The target, a putative bacterial pterin-4-alpha-carbinolamine dehydratase: MPTNIPPRLSQDEIHSALSSLNGWSYEQERNCLIKEFTFKGFYKTMGFVNAVAFIANKELHHPDLEVSYNKCVVRYQTHDAGGITVNDIKCAKAIEALEA

The starting binder, a nanobody: QVQLVESGGGLVQPGGSLRLSCAASGFDFSDSLMNWVRQPPGKGLEWVSDILSAGDFTTYADSVEGRFTIIRDNDKKMVYLQMTSLKTEDTAVYYCARGVAYKKGGKRYLDLDYEGQGTQVTVSS

Predicted complex (target, then binder):
């Protein structure tokens, strides 16, 4: 069992955190943050996927990904907390920095 | 009874610093999303900053980012706003509030409870 899981965010806290992000939304059915990223082709898509993998390993907190030819859907949640925590928010912000 | 008591305001020169305090009582402070908002002279409320209930994530309005820091102490039921590099545009009555400020359709909406009288910050040479 993890010994120090950040607390699960309330609905108000999720909405506040989303206001600090660009293009992320809350997917209620999966209780996760979600954003779809679009690219011109598969080479750039997989380049983004590899960059996300680097961030996830560095943060020790991994998303679910749906990858297709020109799209990558990134979903973040903290399964052990049963929802969204600050770890999900921080990872989403780190991924946004890739678009700089 | 819910009470939010702001203090620490004053008159300060541009470039100066102030630290605002907010003492909270009458509600479950440690489970509450807390905010600072301000009302400049002759204008409506403007959201400044928020801090998650655990104190582990903060956000700021673009106009204050890099200059203001929101802090909370859940044991003492206090929220603070450390202000530096103050500008004349920061002149306002500052309120602490529980609740949420969120964006929808490019606009920010305030669903906030502010109960205190606020604290006046005046930035003037």
């Amino acid at each position: 069992m993890p010994t120090n899981i950040p607390p699960r965010l309330s609905q108000d806290e999720i909405h506040s955190a989303l206001s600090s992000l660009n293009g992320w939304s809350y997917e209620q059915e999966r209780n996760c943050l979600i954003k779809e990223f679009t690219f011109k082709g598969f080479y750039k898509t997989m380049g983004f996927v590899n960059a996300v993998a680097f961030i996830a390993n560095k943060e020790l907190h991994h998303p679910d990904l749906e990858v297709s030819y020109n799209k990558c859907v990134v979903r973040y949640q903290t399964h052990d907390a049963g929802g969204i925590t600050v770890n999900d928010i921080k990872c989403a912000k780190a991924i946004e920095a890739l678009e700089a | 009874q819910v009470q939010l008591v702001e203090s620490g305001g004053g008159l300060v020169q541009p470039g100066g610093s102030l630290r605002l305090s907010c003492a909270a009582s009458g509600f479950d402070f440690s489970d509450s999303l807390m905010n600072w908002v301000r009302q400049p002279p002759g204008k409506g409320l403007e959201w400044v900053s928020d801090i998650l209930s655990a104190g582990d994530f903060t956000t700021y309005a673009d106009s204050v980012e890099g200059r203001f820091t929101i802090i909370r102490d859940n044991d003492k039921k206090m929220v603070y706003l450390q202000m530096t590099s103050l500008k004349t545009e920061d002149t306002a009555v500052y309120y602490c509030a529980r609740g949420v400020a969120y964006k929808k359709g490019g606009k920010r909406y305030l669903d906030l409870d502010y109960e205190g009288q606020g604290t006046q910050v005046t930035v003037s040479s």

The site comprises a target loop, P6 to S10, a polar helix face from D12 to S20, and the helical residues V86, I89 and K93. Numbering runs sequentially along each chain, without an antibody scheme. Every structure and binding outcome here comes from computation, and nothing has been measured. Each design mutates the best binder so far, called the parent sequence.

Problem: What does S53→K/V100→H, spanning the binder's CDR2 and CDR3 loops, do?

Solution: Computed binding goes up, and this becomes the parent sequence. S53 already hydrogen-bonds to target E13. Lysine keeps the backbone bond, forms a salt bridge with E13, and reaches target P7 and the R8 backbone. Where V100 rests against target D12 and S16, histidine hydrogen-bonds to D12 and lies against H15. Both suit an acidic patch, though neither can be credited alone. Binder K103 loses its backbone hydrogen bond to target S19.

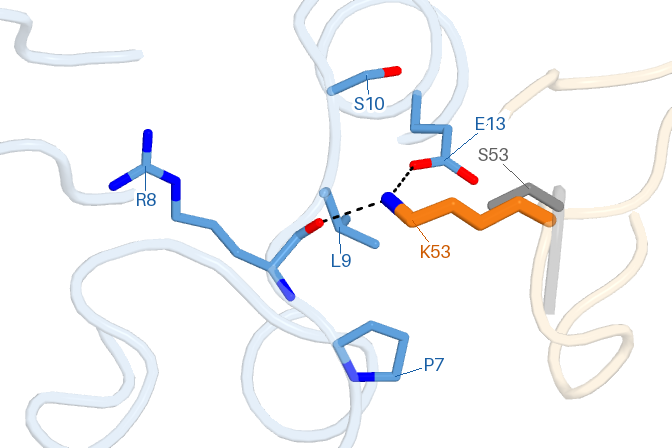
S53→K, with the old side chain gray, the new one orange, and target P7 to S10 and E13 blue. Only one of the repeated predictions is pictured each time, with dashes for its possible hydrogen bonds; the text counts only contacts that most of the models share.

Problem: How does L33→Q/K53→W fare?

Solution: It ranks far worse, and no reliable binding pose emerges. In the parent, CDR1 residue L33 lies against target D12 and E13. Making it polar may weaken that packing, while tryptophan cannot replace lysine's salt bridge. Either could be responsible.

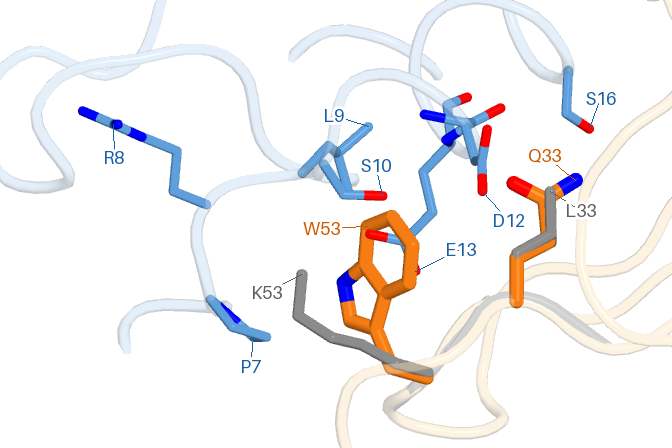
L33→Q/K53→W, overlaid on the parent's pose near target P7, D12 and E13.

Problem: What follows from D56→T/Y102→R?

Solution: Predicted binding is reduced. D56 sits against target V86, which threonine only grazes. Arginine exchanges Y102's faint contact with target S19 for a hydrogen bond to target H15, so a new bond does not guarantee a better design.

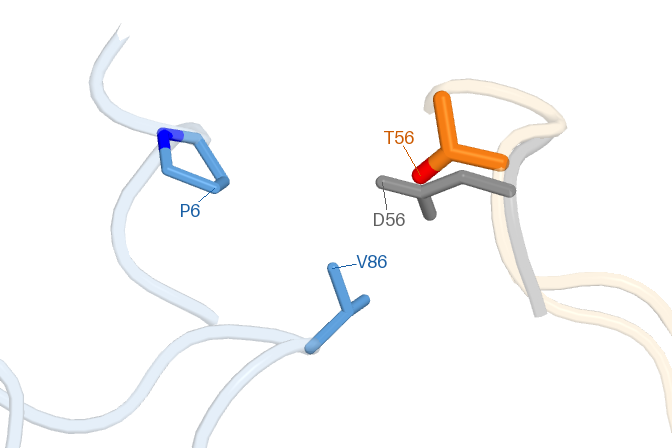
D56→T beside target P6 and V86.

Problem: What happens with L52→F, in CDR2?

Solution: Predicted binding is greatly improved, and F52 joins the parent sequence. Leucine touches target L9, E13 and V86; phenylalanine keeps these and extends to I89. The larger ring probably fills this mostly hydrophobic patch more completely. Binder K103 also regains its backbone bond to target S19.

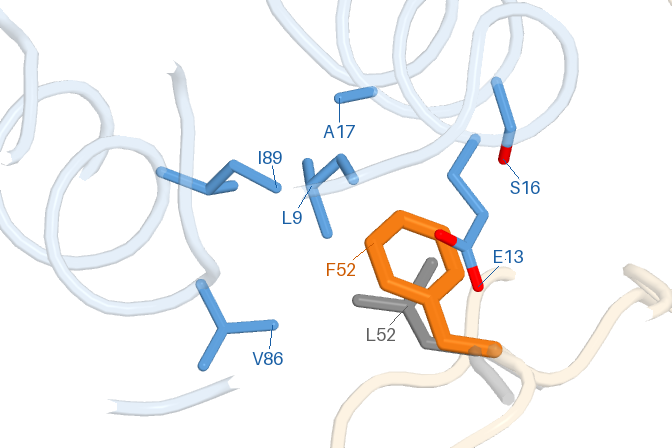
L52→F among target L9, E13, V86 and I89.

Problem: Where does F52→K/D56→W leave the binder?

Solution: It comes out far behind in the prediction, without a dependable placement on the target. Lysine would bring a charge among target L9, V86 and I89, and tryptophan might crowd V86, but their effects cannot be separated.

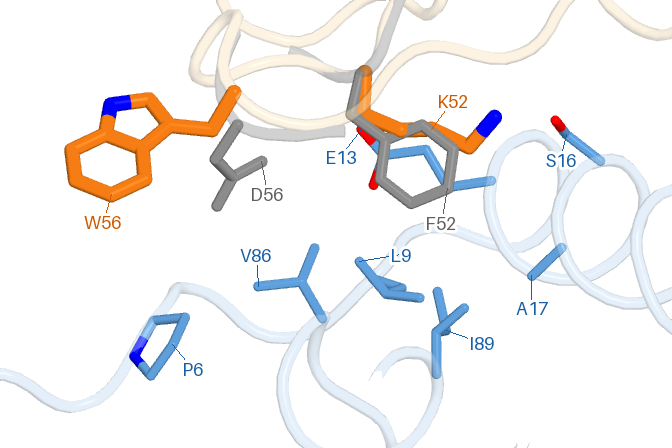
F52→K/D56→W, superimposed on the parent's pose by target L9, V86 and I89.

Problem: What if K53→S/H100→V restores these starting residues?

Solution: Predicted binding is essentially unchanged. Serine hydrogen-bonds to target E13 without the salt bridge, valine lies against target D12, H15 and S16, and binder K103 adds packing with target S19. With F52 present, the earlier pair of mutations appears dispensable, although the parent sequence keeps K53 and H100.

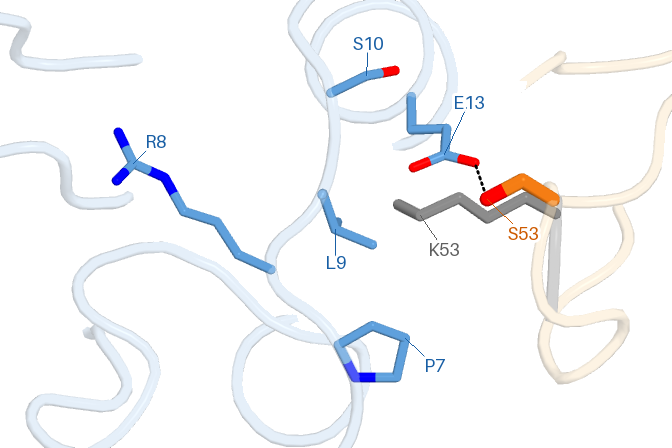
K53→S near target P7, R8 and E13.

Problem: How does the binder respond to L33→H/F57→I?

Solution: Computed binding goes down sharply, and the pose becomes uncertain. The parent's F57 spans target V86, I89 and K93, a surface that the smaller isoleucine may cover poorly. Histidine could also disturb the fit against target D12 and E13.

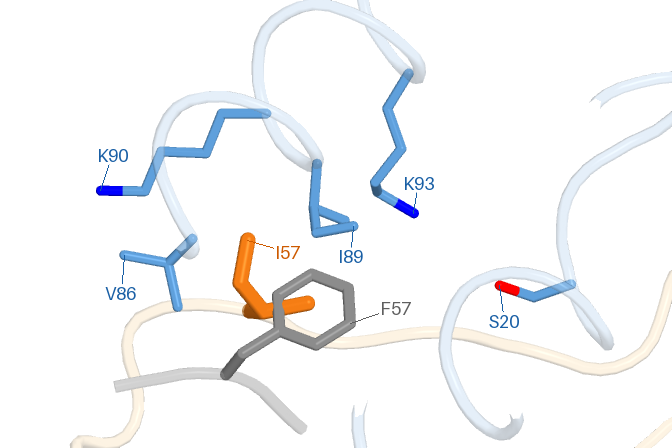
F57→I with target V86, I89 and K93.

Problem: What is the effect of G99→R/R108→N, both in CDR3?

Solution: The pair is predicted to be very damaging, and yields no trustworthy pose. In the parent, G99 only brushes target D12, as R108 does target S19. Such light contacts explain little; arginine may simply not fit where glycine sits.

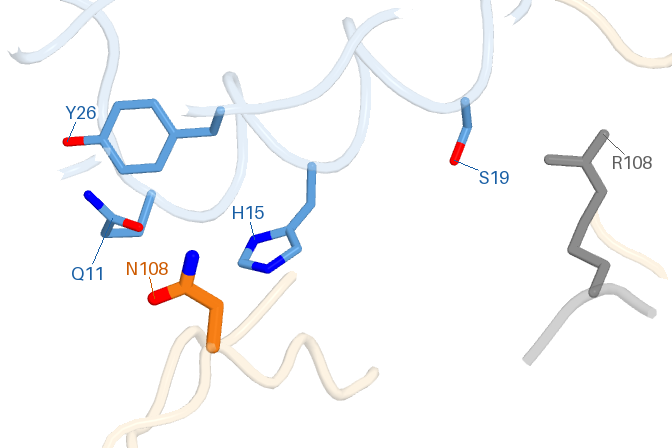
R108→N, laid onto the parent's pose near target H15 and S19.

Problem: And H100→S on its own?

Solution: It is predicted to be tolerated, ranking about level, and H100 stays. Serine retains the hydrogen bond and packing with target D12 but gives up target H15, suggesting that the H15 contact adds little.

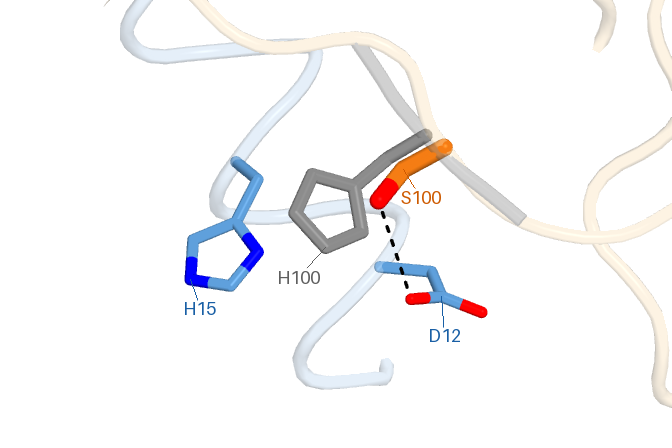
H100→S beside target D12 and H15.

Problem: What does G99→I do?

Solution: The design ranks far worse. Isoleucine, like glycine, scarcely meets target D12, but binder H100 loses its contact with target H15 and binder K103 its backbone bond to target S19. These indirect losses suggest that a branched side chain here shifts CDR3.

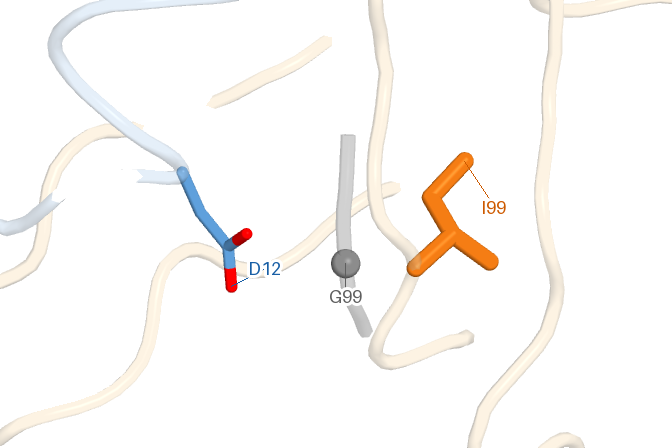
G99→I next to target D12.

Problem: How does R108→F compare with the parent sequence?

Solution: Predicted binding is about unchanged, and R108 is retained. Both side chains merely skim target S19. This tolerance, together with G99→I, points to position 99 as the likelier culprit in G99→R/R108→N.

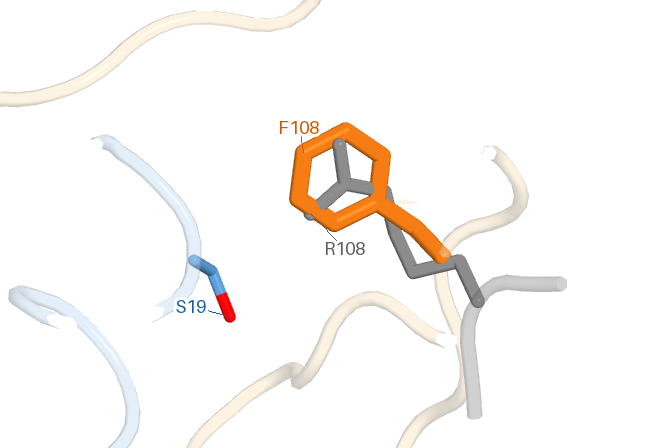
R108→F alongside target S19.

Problem: What comes of L33→Y/G99→A?

Solution: Computed binding goes down steeply, leaving no credible pose. Tyrosine may be too bulky for leucine's place against target D12 and E13, and even alanine may strain a backbone suited to glycine. This design cannot distinguish the two.

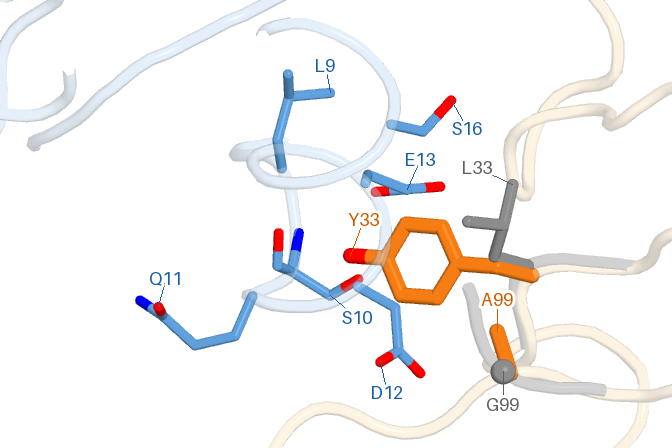
L33→Y/G99→A, placed on the parent's pose by target D12, E13 and S16.

Problem: What happens when D50→N turns an acid into an amide?

Solution: Predicted binding is greatly reduced. D50 hydrogen-bonds to target S16, which asparagine hardly touches; the charged carboxylate is probably the better acceptor. The interface also rearranges. Binder F52 trades target I89 for S16, binder K53 leaves target P7 and R8 for S10, and binder A101 forms a backbone-to-backbone hydrogen bond with S16. These new contacts evidently fail to compensate.

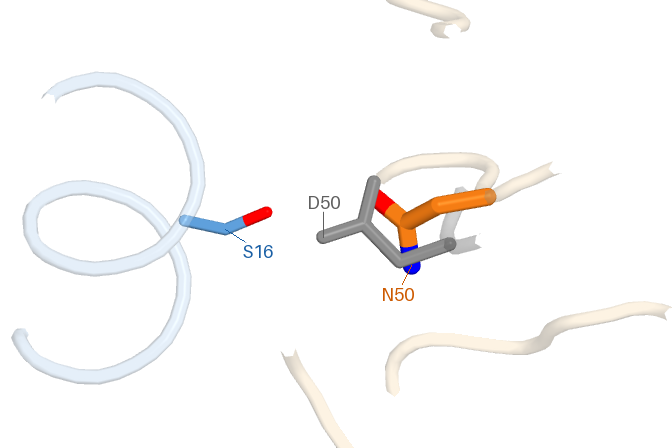
D50→N with target S16.

Problem: How does F52→H/K53→E turn out?

Solution: It comes out far behind, and the prediction cannot place the binder with confidence. Histidine brings a smaller, more polar ring to the hydrophobic patch, while glutamate would face the like charge of target E13. Both are plausible causes.

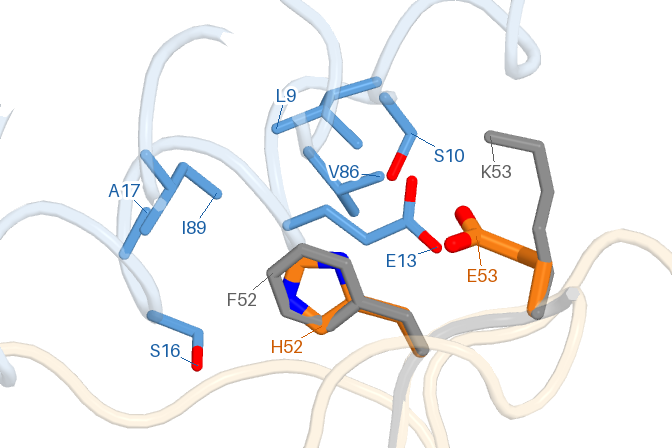
F52→H/K53→E, overlaid on the parent's pose among target L9, E13, V86 and I89.

Problem: What about D56→V?

Solution: It ranks worse. Valine might seem a natural partner for target V86, yet it loses aspartate's contact there and finds no other stable one. Binder F52 also slips from target I89 toward S16. Aspartate may help hold CDR2 in shape, which would also fit the design containing D56→T.

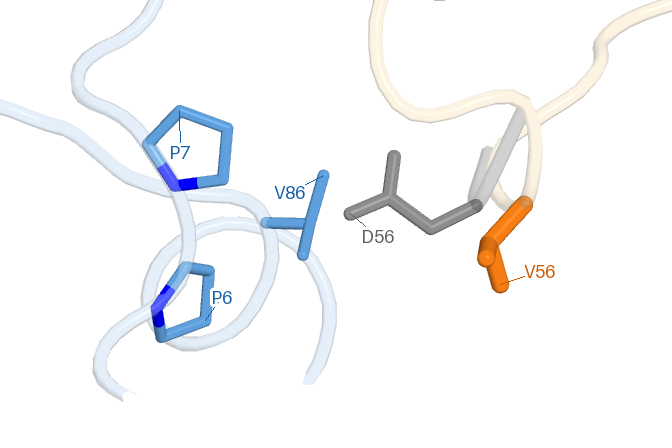
D56→V near target P6, P7 and V86.

Problem: What does the prediction make of G99→P?

Solution: The mutation is predicted to be severely damaging. Contact with target D12 stays marginal, but binder H100 no longer rests against target D12 or H15, and binder K53 loses target P7. Proline restricts the backbone, so this again suggests a need for glycine's flexibility or small size.

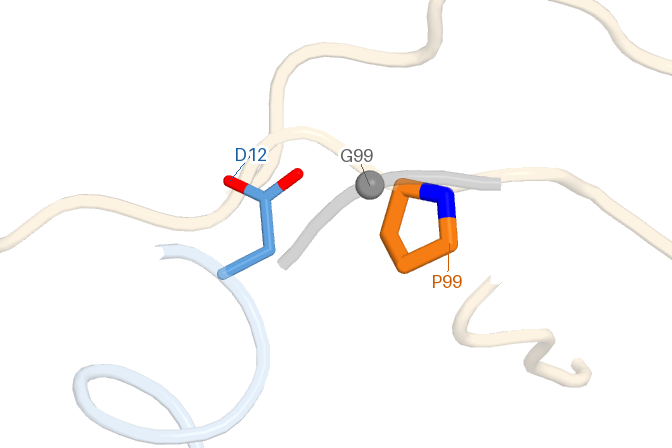
G99→P beside target D12.

Problem: What follows when F52→Y adds a hydroxyl to the ring?

Solution: Computed binding goes down by a wide margin. Tyrosine keeps phenylalanine's partners, adds target S16, and hydrogen-bonds to the backbone of target E13 and A17. Binder K103 swaps its own backbone bond with target S19 for packing and a bond to the S19 backbone. The contacts do not explain the drop; perhaps burying the hydroxyl costs more than its bonds repay.

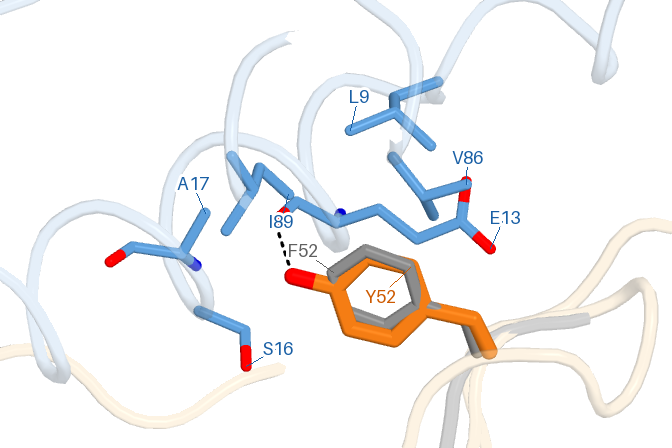
F52→Y among target L9, E13, S16, A17, V86 and I89.

The best design carries L52→F/S53→K/V100→H, ranks far better than the start, and has a confidently predicted interface: QVQLVESGGGLVQPGGSLRLSCAASGFDFSDSLMNWVRQPPGKGLEWVSDIFKAGDFTTYADSVEGRFTIIRDNDKKMVYLQMTSLKTEDTAVYYCARGHAYKKGGKRYLDLDYEGQGTQVTVSS

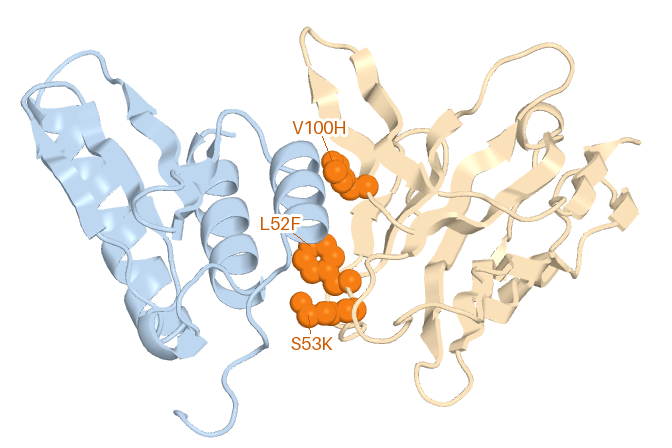
The whole final complex, with the target pale blue, the binder pale orange, and the side chains of L52→F/S53→K/V100→H as orange spheres.

What, then, does this target want from a binder? The predictions favor phenylalanine at binder position 52, against target L9, E13, V86 and I89, over both leucine and tyrosine. They also favor aspartate at 50 to hydrogen-bond with target S16, aspartate at 56 beside target V86, and glycine at 99, apparently for the shape of CDR3. Binder L33 and F57 supply packing that seems worth keeping, although neither is tested alone.

There is more freedom opposite target E13 and D12. With F52 present, lysine at 53 and histidine at 100 rank about level with serine and valine, position 100 also accepts serine, and peripheral position 108 accepts phenylalanine. The predictions disfavor polar groups at 52, an amide at 50, valine at 56 and replacing glycine at 99. On the weaker evidence of paired mutations, they also argue against an acid or a bulky ring at 53.